Substitutions in a nanobody against an Fe2OG dioxygenase domain

The target is an Fe2OG dioxygenase domain-containing protein from Miridae: MRYEALSDLYYLPNFITENEENFIFDKVNSAPKPKWVQLLNRRLQNWGGNPTKNGMILEPIPTWLQIFMDRIDQLDAFNDGQIKTNHVLVNEYLPGQGIMPHEDGPMFYPTIATISCGSGTVLKFERKPIQDCDTEDANDLPQNVSLYLERRSLVLVKGHLYRNYLHSIEELKSDRISTEICNLSSLDYQDGDRIDRDTRLSLTIRHALKVCKLKLRLGR

The starting nanobody, numbered sequentially, is: QVQLVESGGGLVQPGGSLRLSCAASGSTVSDFNMGWYRQAPGEQRESVASMARVGYIRYADSVKGRFTISRDNAKNTVALQMNSLKPEDTAVYYCHAEYFGYLIDKDYWGQGTQVTVSS

Every structure and binding outcome here is a computational prediction, and none comes from an assay.

1. Q: Binder Asn33 in CDR1 rests on target Met100, while Asp107 in CDR3 touches target Leu39 and hydrogen-bonds to the Leu40 backbone. Does p.Asn33Trp/p.Asp107Phe strengthen the binder's hold? A: No, predicted binding gets weaker. The complex cannot be modelled reliably, so crowding and a lost hydrogen bond are only possible explanations.

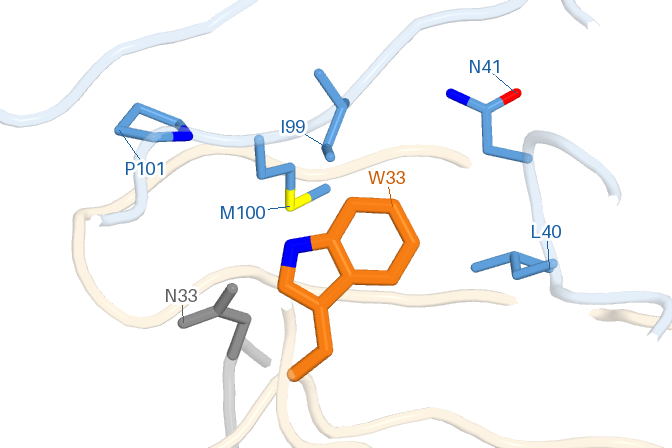
The p.Asn33Trp site, old side chain gray and new orange, with target residues including Leu40 and Met100 in blue. The close-ups each come from a single predicted structure, whose polar contacts are dashed; the discussion ignores those that don't recur across predictions.

2. Q: In CDR3, Tyr102 lies against target Met107 and Phe108, and Lys106 grazes target Leu39. Say we engineer p.Tyr102Leu/p.Lys106Gln: gain, loss, or no real change? A: A predicted loss. With no dependable structure, the cause remains open.

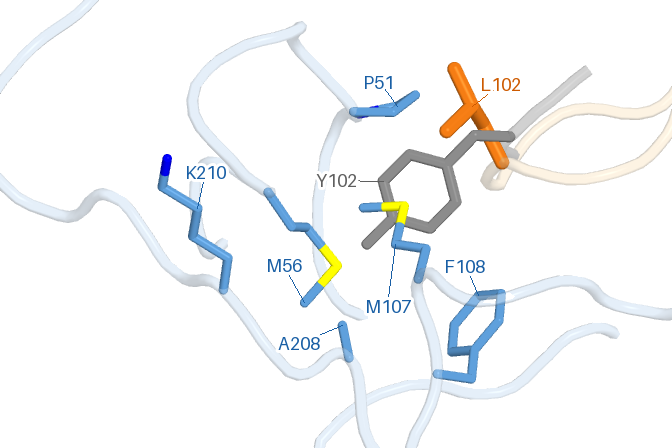
The p.Tyr102Leu site with target Met107 and Phe108.

3. Q: Binder Asn33 sits against target Met100. Does p.Asn33Ala leave binding intact? A: Yes, and predicted binding improves greatly, making this the baseline. Ala33 still meets Met100, while binder Arg45, Tyr56 and Ile104 gain contact with target Leu40, Pro101 and Asn46, respectively. Some contacts go, including Tyr56's hydrogen bond to the target's Arg127 backbone. The smaller, nonpolar side chain probably lets the binder settle better around the methionine.

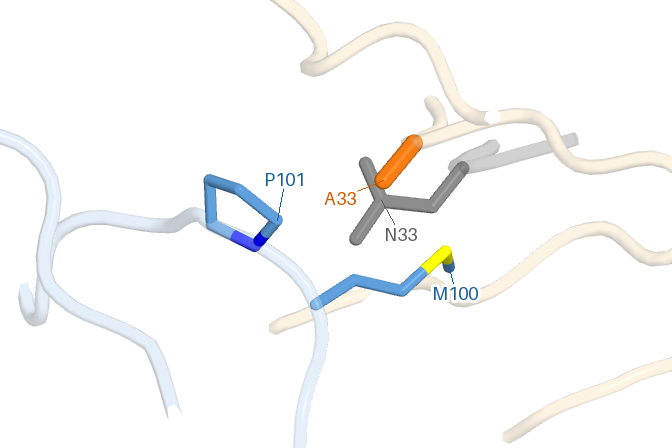
The p.Asn33Ala site with target Met100 and Pro101.

4. Q: Tyr56 in CDR2 touches target Pro101, Glu126 and Leu166. Binder Tyr102 now meets target Gly55, Met56, Met107 and Ala208 and hydrogen-bonds to the Lys210 backbone. Is p.Tyr56Phe/p.Tyr102Glu an upgrade? A: No, more of a predicted sidegrade, so the baseline stays. Phe56 keeps Glu126 and Leu166, while Glu102 only brushes Met107, suggesting that neither tyrosine is essential.

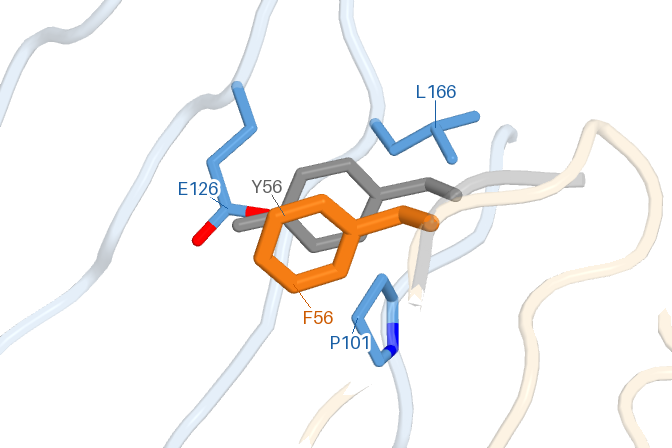
The p.Tyr56Phe site with target Pro101, Glu126 and Leu166.

5. Q: Binder Ala33 touches target Met100, and Tyr56 lies across target Pro101, Glu126 and Leu166. How does p.Ala33Val/p.Tyr56Met change affinity? A: It is predicted to fall sharply. Val33 keeps Met100, and Met56 leaves Pro101 for target Arg127 through Pro129. Binder Arg53 loses its salt bridge to target Glu103, and Tyr37 its packing against target Glu171. Either substitution could be shifting the binder.

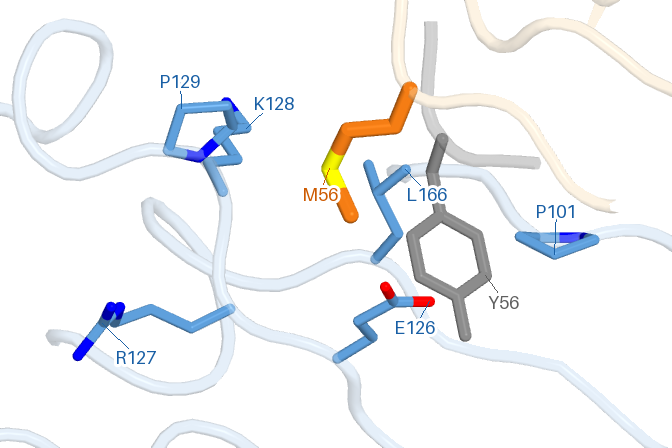
The p.Tyr56Met site with target Pro101, Glu126 through Pro129, and Leu166.

6. Q: Ala52 in CDR2 rests on target Pro101, and binder Tyr102 on the target's patch around Met56 and Met107. Would you kindly tell me whether p.Ala52Thr/p.Tyr102Leu improves affinity? A: No, computed affinity drops steeply. Thr52 adds target Leu166, while Leu102 only skims target Met107 and Phe108. Binder Tyr56 and His96 come off target Pro101 and Leu40. Bulk at position 52 may contribute, though the pair cannot be separated.

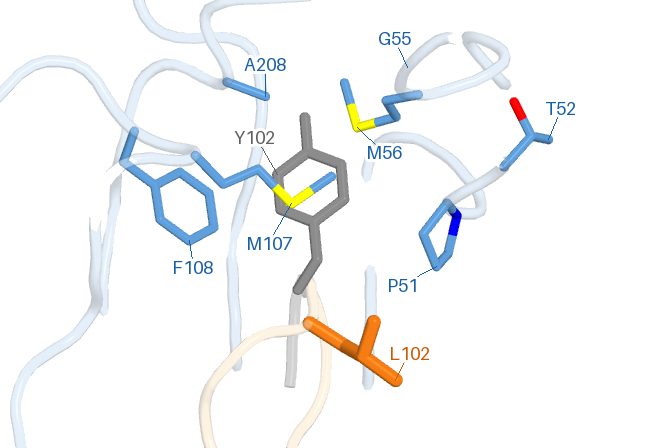
The p.Tyr102Leu site with target Met56, Met107 and Phe108.

7. Q: In CDR3, Gly101 has no lasting contact, and Asp105 forms a salt bridge with target Arg42. Does p.Gly101Met/p.Asp105Pro strengthen the hold? A: Yes, predicted binding strengthens, and both join the baseline. Met101 covers target Gly105 and Pro106, Pro105 meets target Leu89, and binder Ile104 regains target Pro51. Added nonpolar packing and a stiffer loop may together outweigh the lost salt bridge.

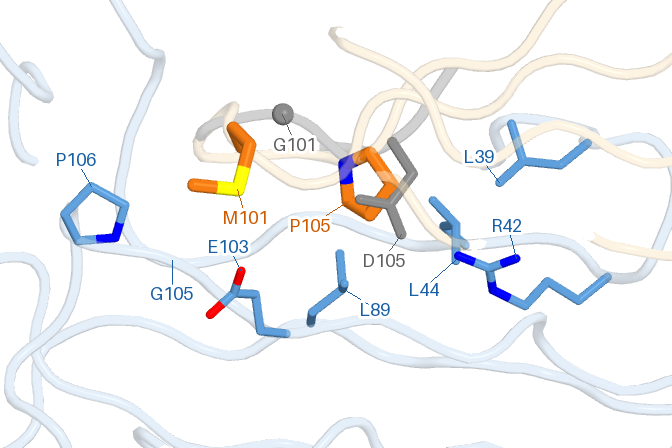
The p.Gly101Met/p.Asp105Pro sites with target Arg42, Leu89, Gly105 and Pro106.

8. Q: Phe100 in CDR3 presses against target Ile99 and His102, while binder Asp107 holds target Leu39 and the Leu40 backbone. Say we engineer p.Phe100Ser/p.Asp107Asn: gain, loss, or no real change? A: A large predicted loss. No trustworthy arrangement emerges. Removing the aromatic ring plausibly leaves a gap, but either substitution could be responsible.

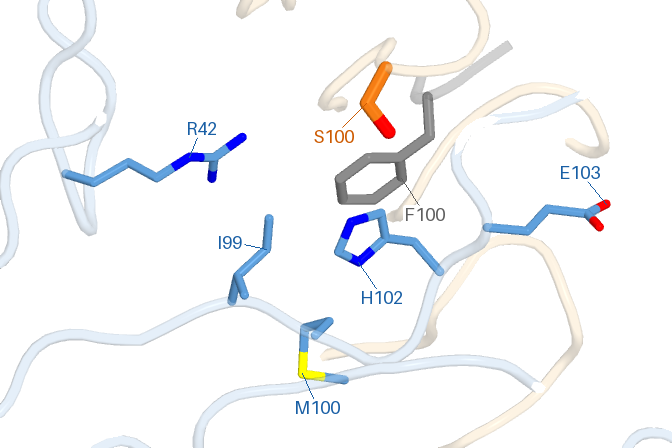
The p.Phe100Ser site with target Arg42, Ile99 and His102.

9. Q: Binder Phe100 meets target Ile99 and His102, and Tyr102 now leans on target Pro51. Does p.Phe100Leu/p.Tyr102His leave binding intact? A: No, it impairs modelled binding. Both new residues keep those partners, but binder Met101 loses target Pro106, and Tyr56 trades target Pro101 for Arg127, bonding to its backbone. Altered side-chain shapes may tilt the binder.

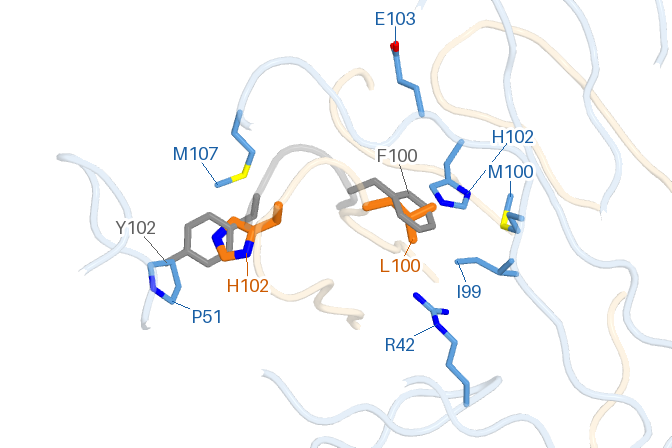
The p.Phe100Leu/p.Tyr102His sites with target Pro51, Ile99 and His102.

10. Q: Neither Asp31 in CDR1 nor Lys106 in CDR3 consistently touches the target. Is p.Asp31Glu/p.Lys106Ser an upgrade? A: No, a predicted sidegrade, and it is not kept. The replacements also make no lasting contact, which likely explains the indifference.

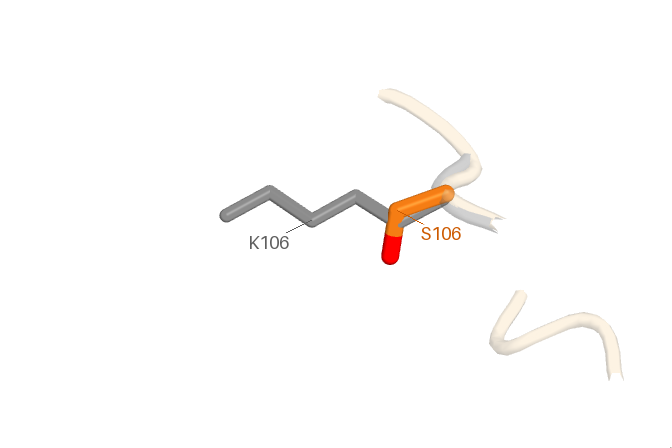
The p.Lys106Ser site, with no target residue near enough to draw.

11. Q: Met34 in CDR1 just grazes target Met100. How does p.Met34Thr change affinity? A: Predicted affinity is about unchanged, and the baseline stands. Thr34 touches Met100 just as lightly, so this side chain probably contributes little to the interface.

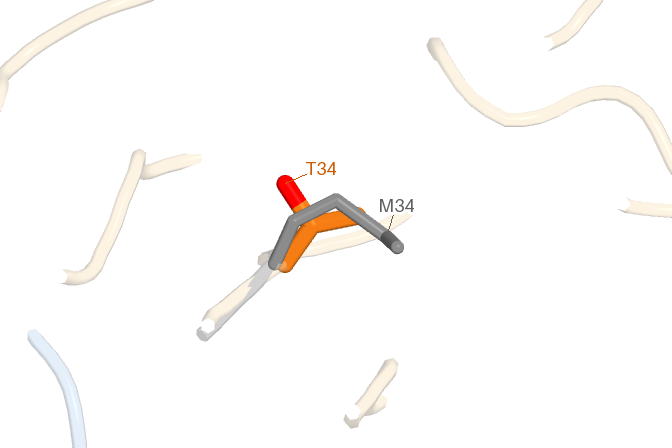
The p.Met34Thr site, with no target residue in drawing range.

12. Q: Binder Ala52 sits on target Pro101. Could you oblige me by saying whether p.Ala52Asp improves affinity? A: No, computed affinity drops. Asp52 keeps Pro101 and reaches target Leu166, but brings its negative charge near target Glu126. Binder Arg53 approaches the likewise positive target Lys128, and Tyr37 loses its hydrogen bonds to target Asn41 and Glu171. Charge repulsion is a likely cause.

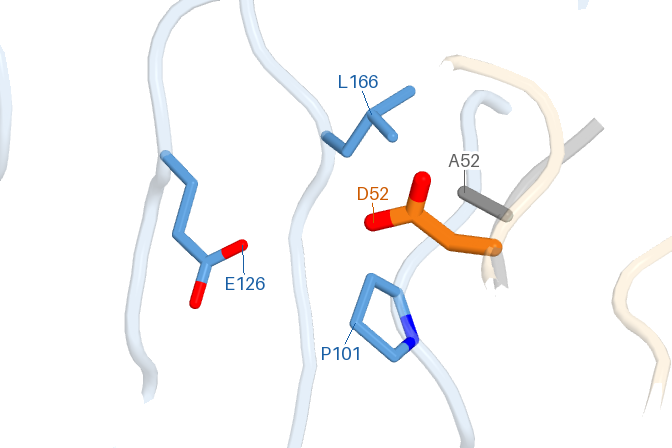
The p.Ala52Asp site with target Pro101, Glu126 and Leu166.

13. Q: Binder Met34 brushes target Met100, and binder Lys106 has no regular partner. Does p.Met34Thr/p.Lys106Ser strengthen the hold? A: No, predicted binding stays roughly where it is, and neither is kept. Thr34 and Ser106 merely skim target Met100 and Leu39, consistent with both positions being peripheral.

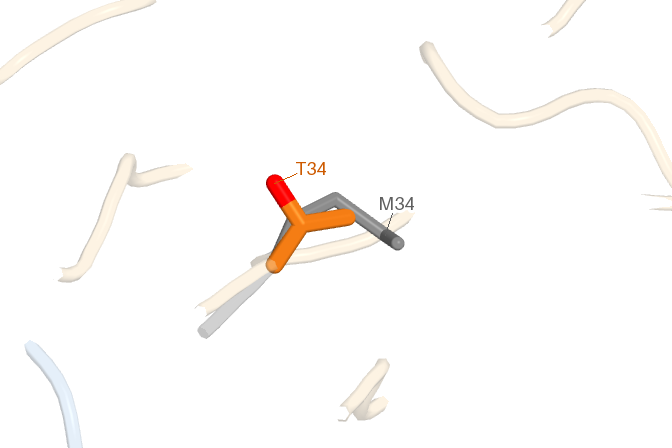
The p.Met34Thr site, without any target residue close enough to show.

14. Q: Gly35 in CDR1 lies at the edge of contact with target Met100. Say we engineer p.Gly35Trp: gain, loss, or no real change? A: A heavy predicted loss. Trp35 reaches target Leu40 and Met100, but binder Tyr37 loses its grip on target Asn41 and Glu171. The large ring probably wedges the neighbouring polar contacts apart.

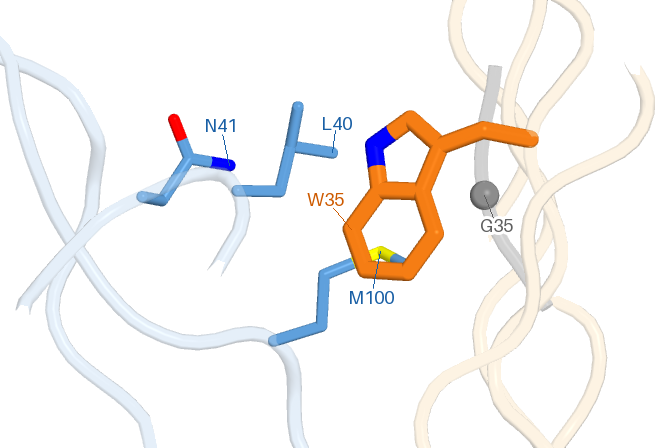
The p.Gly35Trp site with target Leu40, Asn41 and Met100.

15. Q: In CDR3, Tyr99 has no stable target partner, and Tyr102 rests on target Pro51. Does p.Tyr99Asp/p.Tyr102Leu leave binding intact? A: Yes, and predicted binding improves, so both enter the baseline. Asp99 makes no lasting contact and Leu102 only grazes target Met107, leaving the gain unexplained. Leu102 also appears in designs 2 and 6, which lose ground, so it cannot simply take the credit.

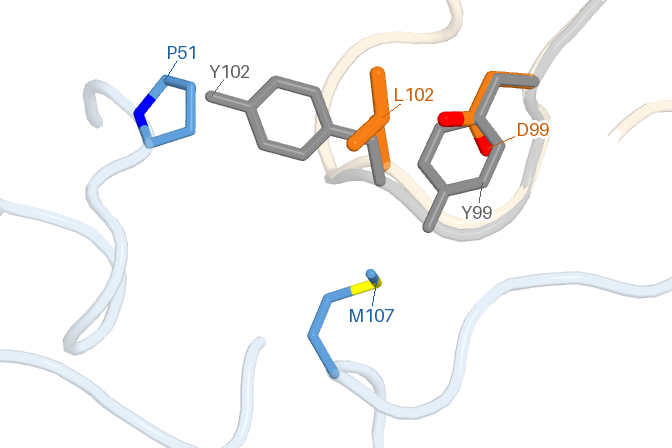
The p.Tyr99Asp/p.Tyr102Leu sites with target Pro51 and Met107.

16. Q: Val54 in CDR2 nestles against target Leu166. Is p.Val54Tyr an upgrade? A: No, a predicted downgrade. Tyr54 keeps Leu166, adds target Lys128, Pro129 and Asp132, and hydrogen-bonds to Glu103. However, framework Tyr37 and Gln44 lose target Glu171 and Lys173. Accommodating the ring seems to pull the framework away.

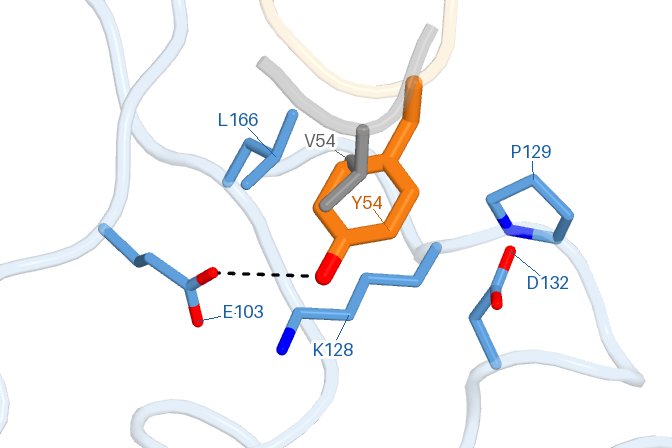
The p.Val54Tyr site with target Glu103, Lys128, Pro129, Asp132 and Leu166.

The best overall is design 15, which carries p.Asn33Ala/p.Tyr99Asp/p.Gly101Met/p.Tyr102Leu/p.Asp105Pro and is predicted to bind far better than the start, with a confidently modelled interface: QVQLVESGGGLVQPGGSLRLSCAASGSTVSDFAMGWYRQAPGEQRESVASMARVGYIRYADSVKGRFTISRDNAKNTVALQMNSLKPEDTAVYYCHAEDFMLLIPKDYWGQGTQVTVSS

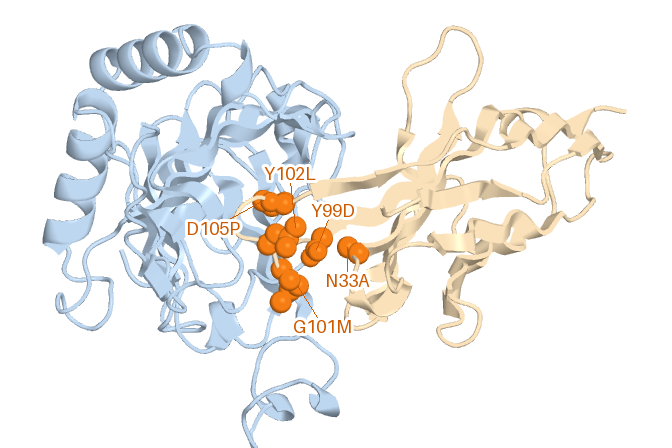
The final complex, target pale blue and binder pale orange, with substituted side chains as orange spheres.

The predictions favor a CDR3 that offers this target nonpolar surface: aromatic Phe100 on target Ile99 and His102, Leu103 and Ile104 around target Pro51, and the jointly introduced Met101 and Pro105 on target Pro106 and Leu89. Alongside these, binder Glu98 pairs with target Arg42, and Asp107 bonds to the target's Leu40 backbone, though neither is tested alone. Binder positions 31, 34 and 106 appear tolerant.

Elsewhere they favor small binder residues, namely Ala33, Gly35, Ala52 and Val54, and probably an aromatic ring at 56. In the model, binder Arg53 and Arg58 complement target Glu103 and Glu126, while the framework surrounds target Leu40. They disfavor negative charge near target Glu126, and bulk that gains local contacts while separating binder Tyr37 from target Glu171.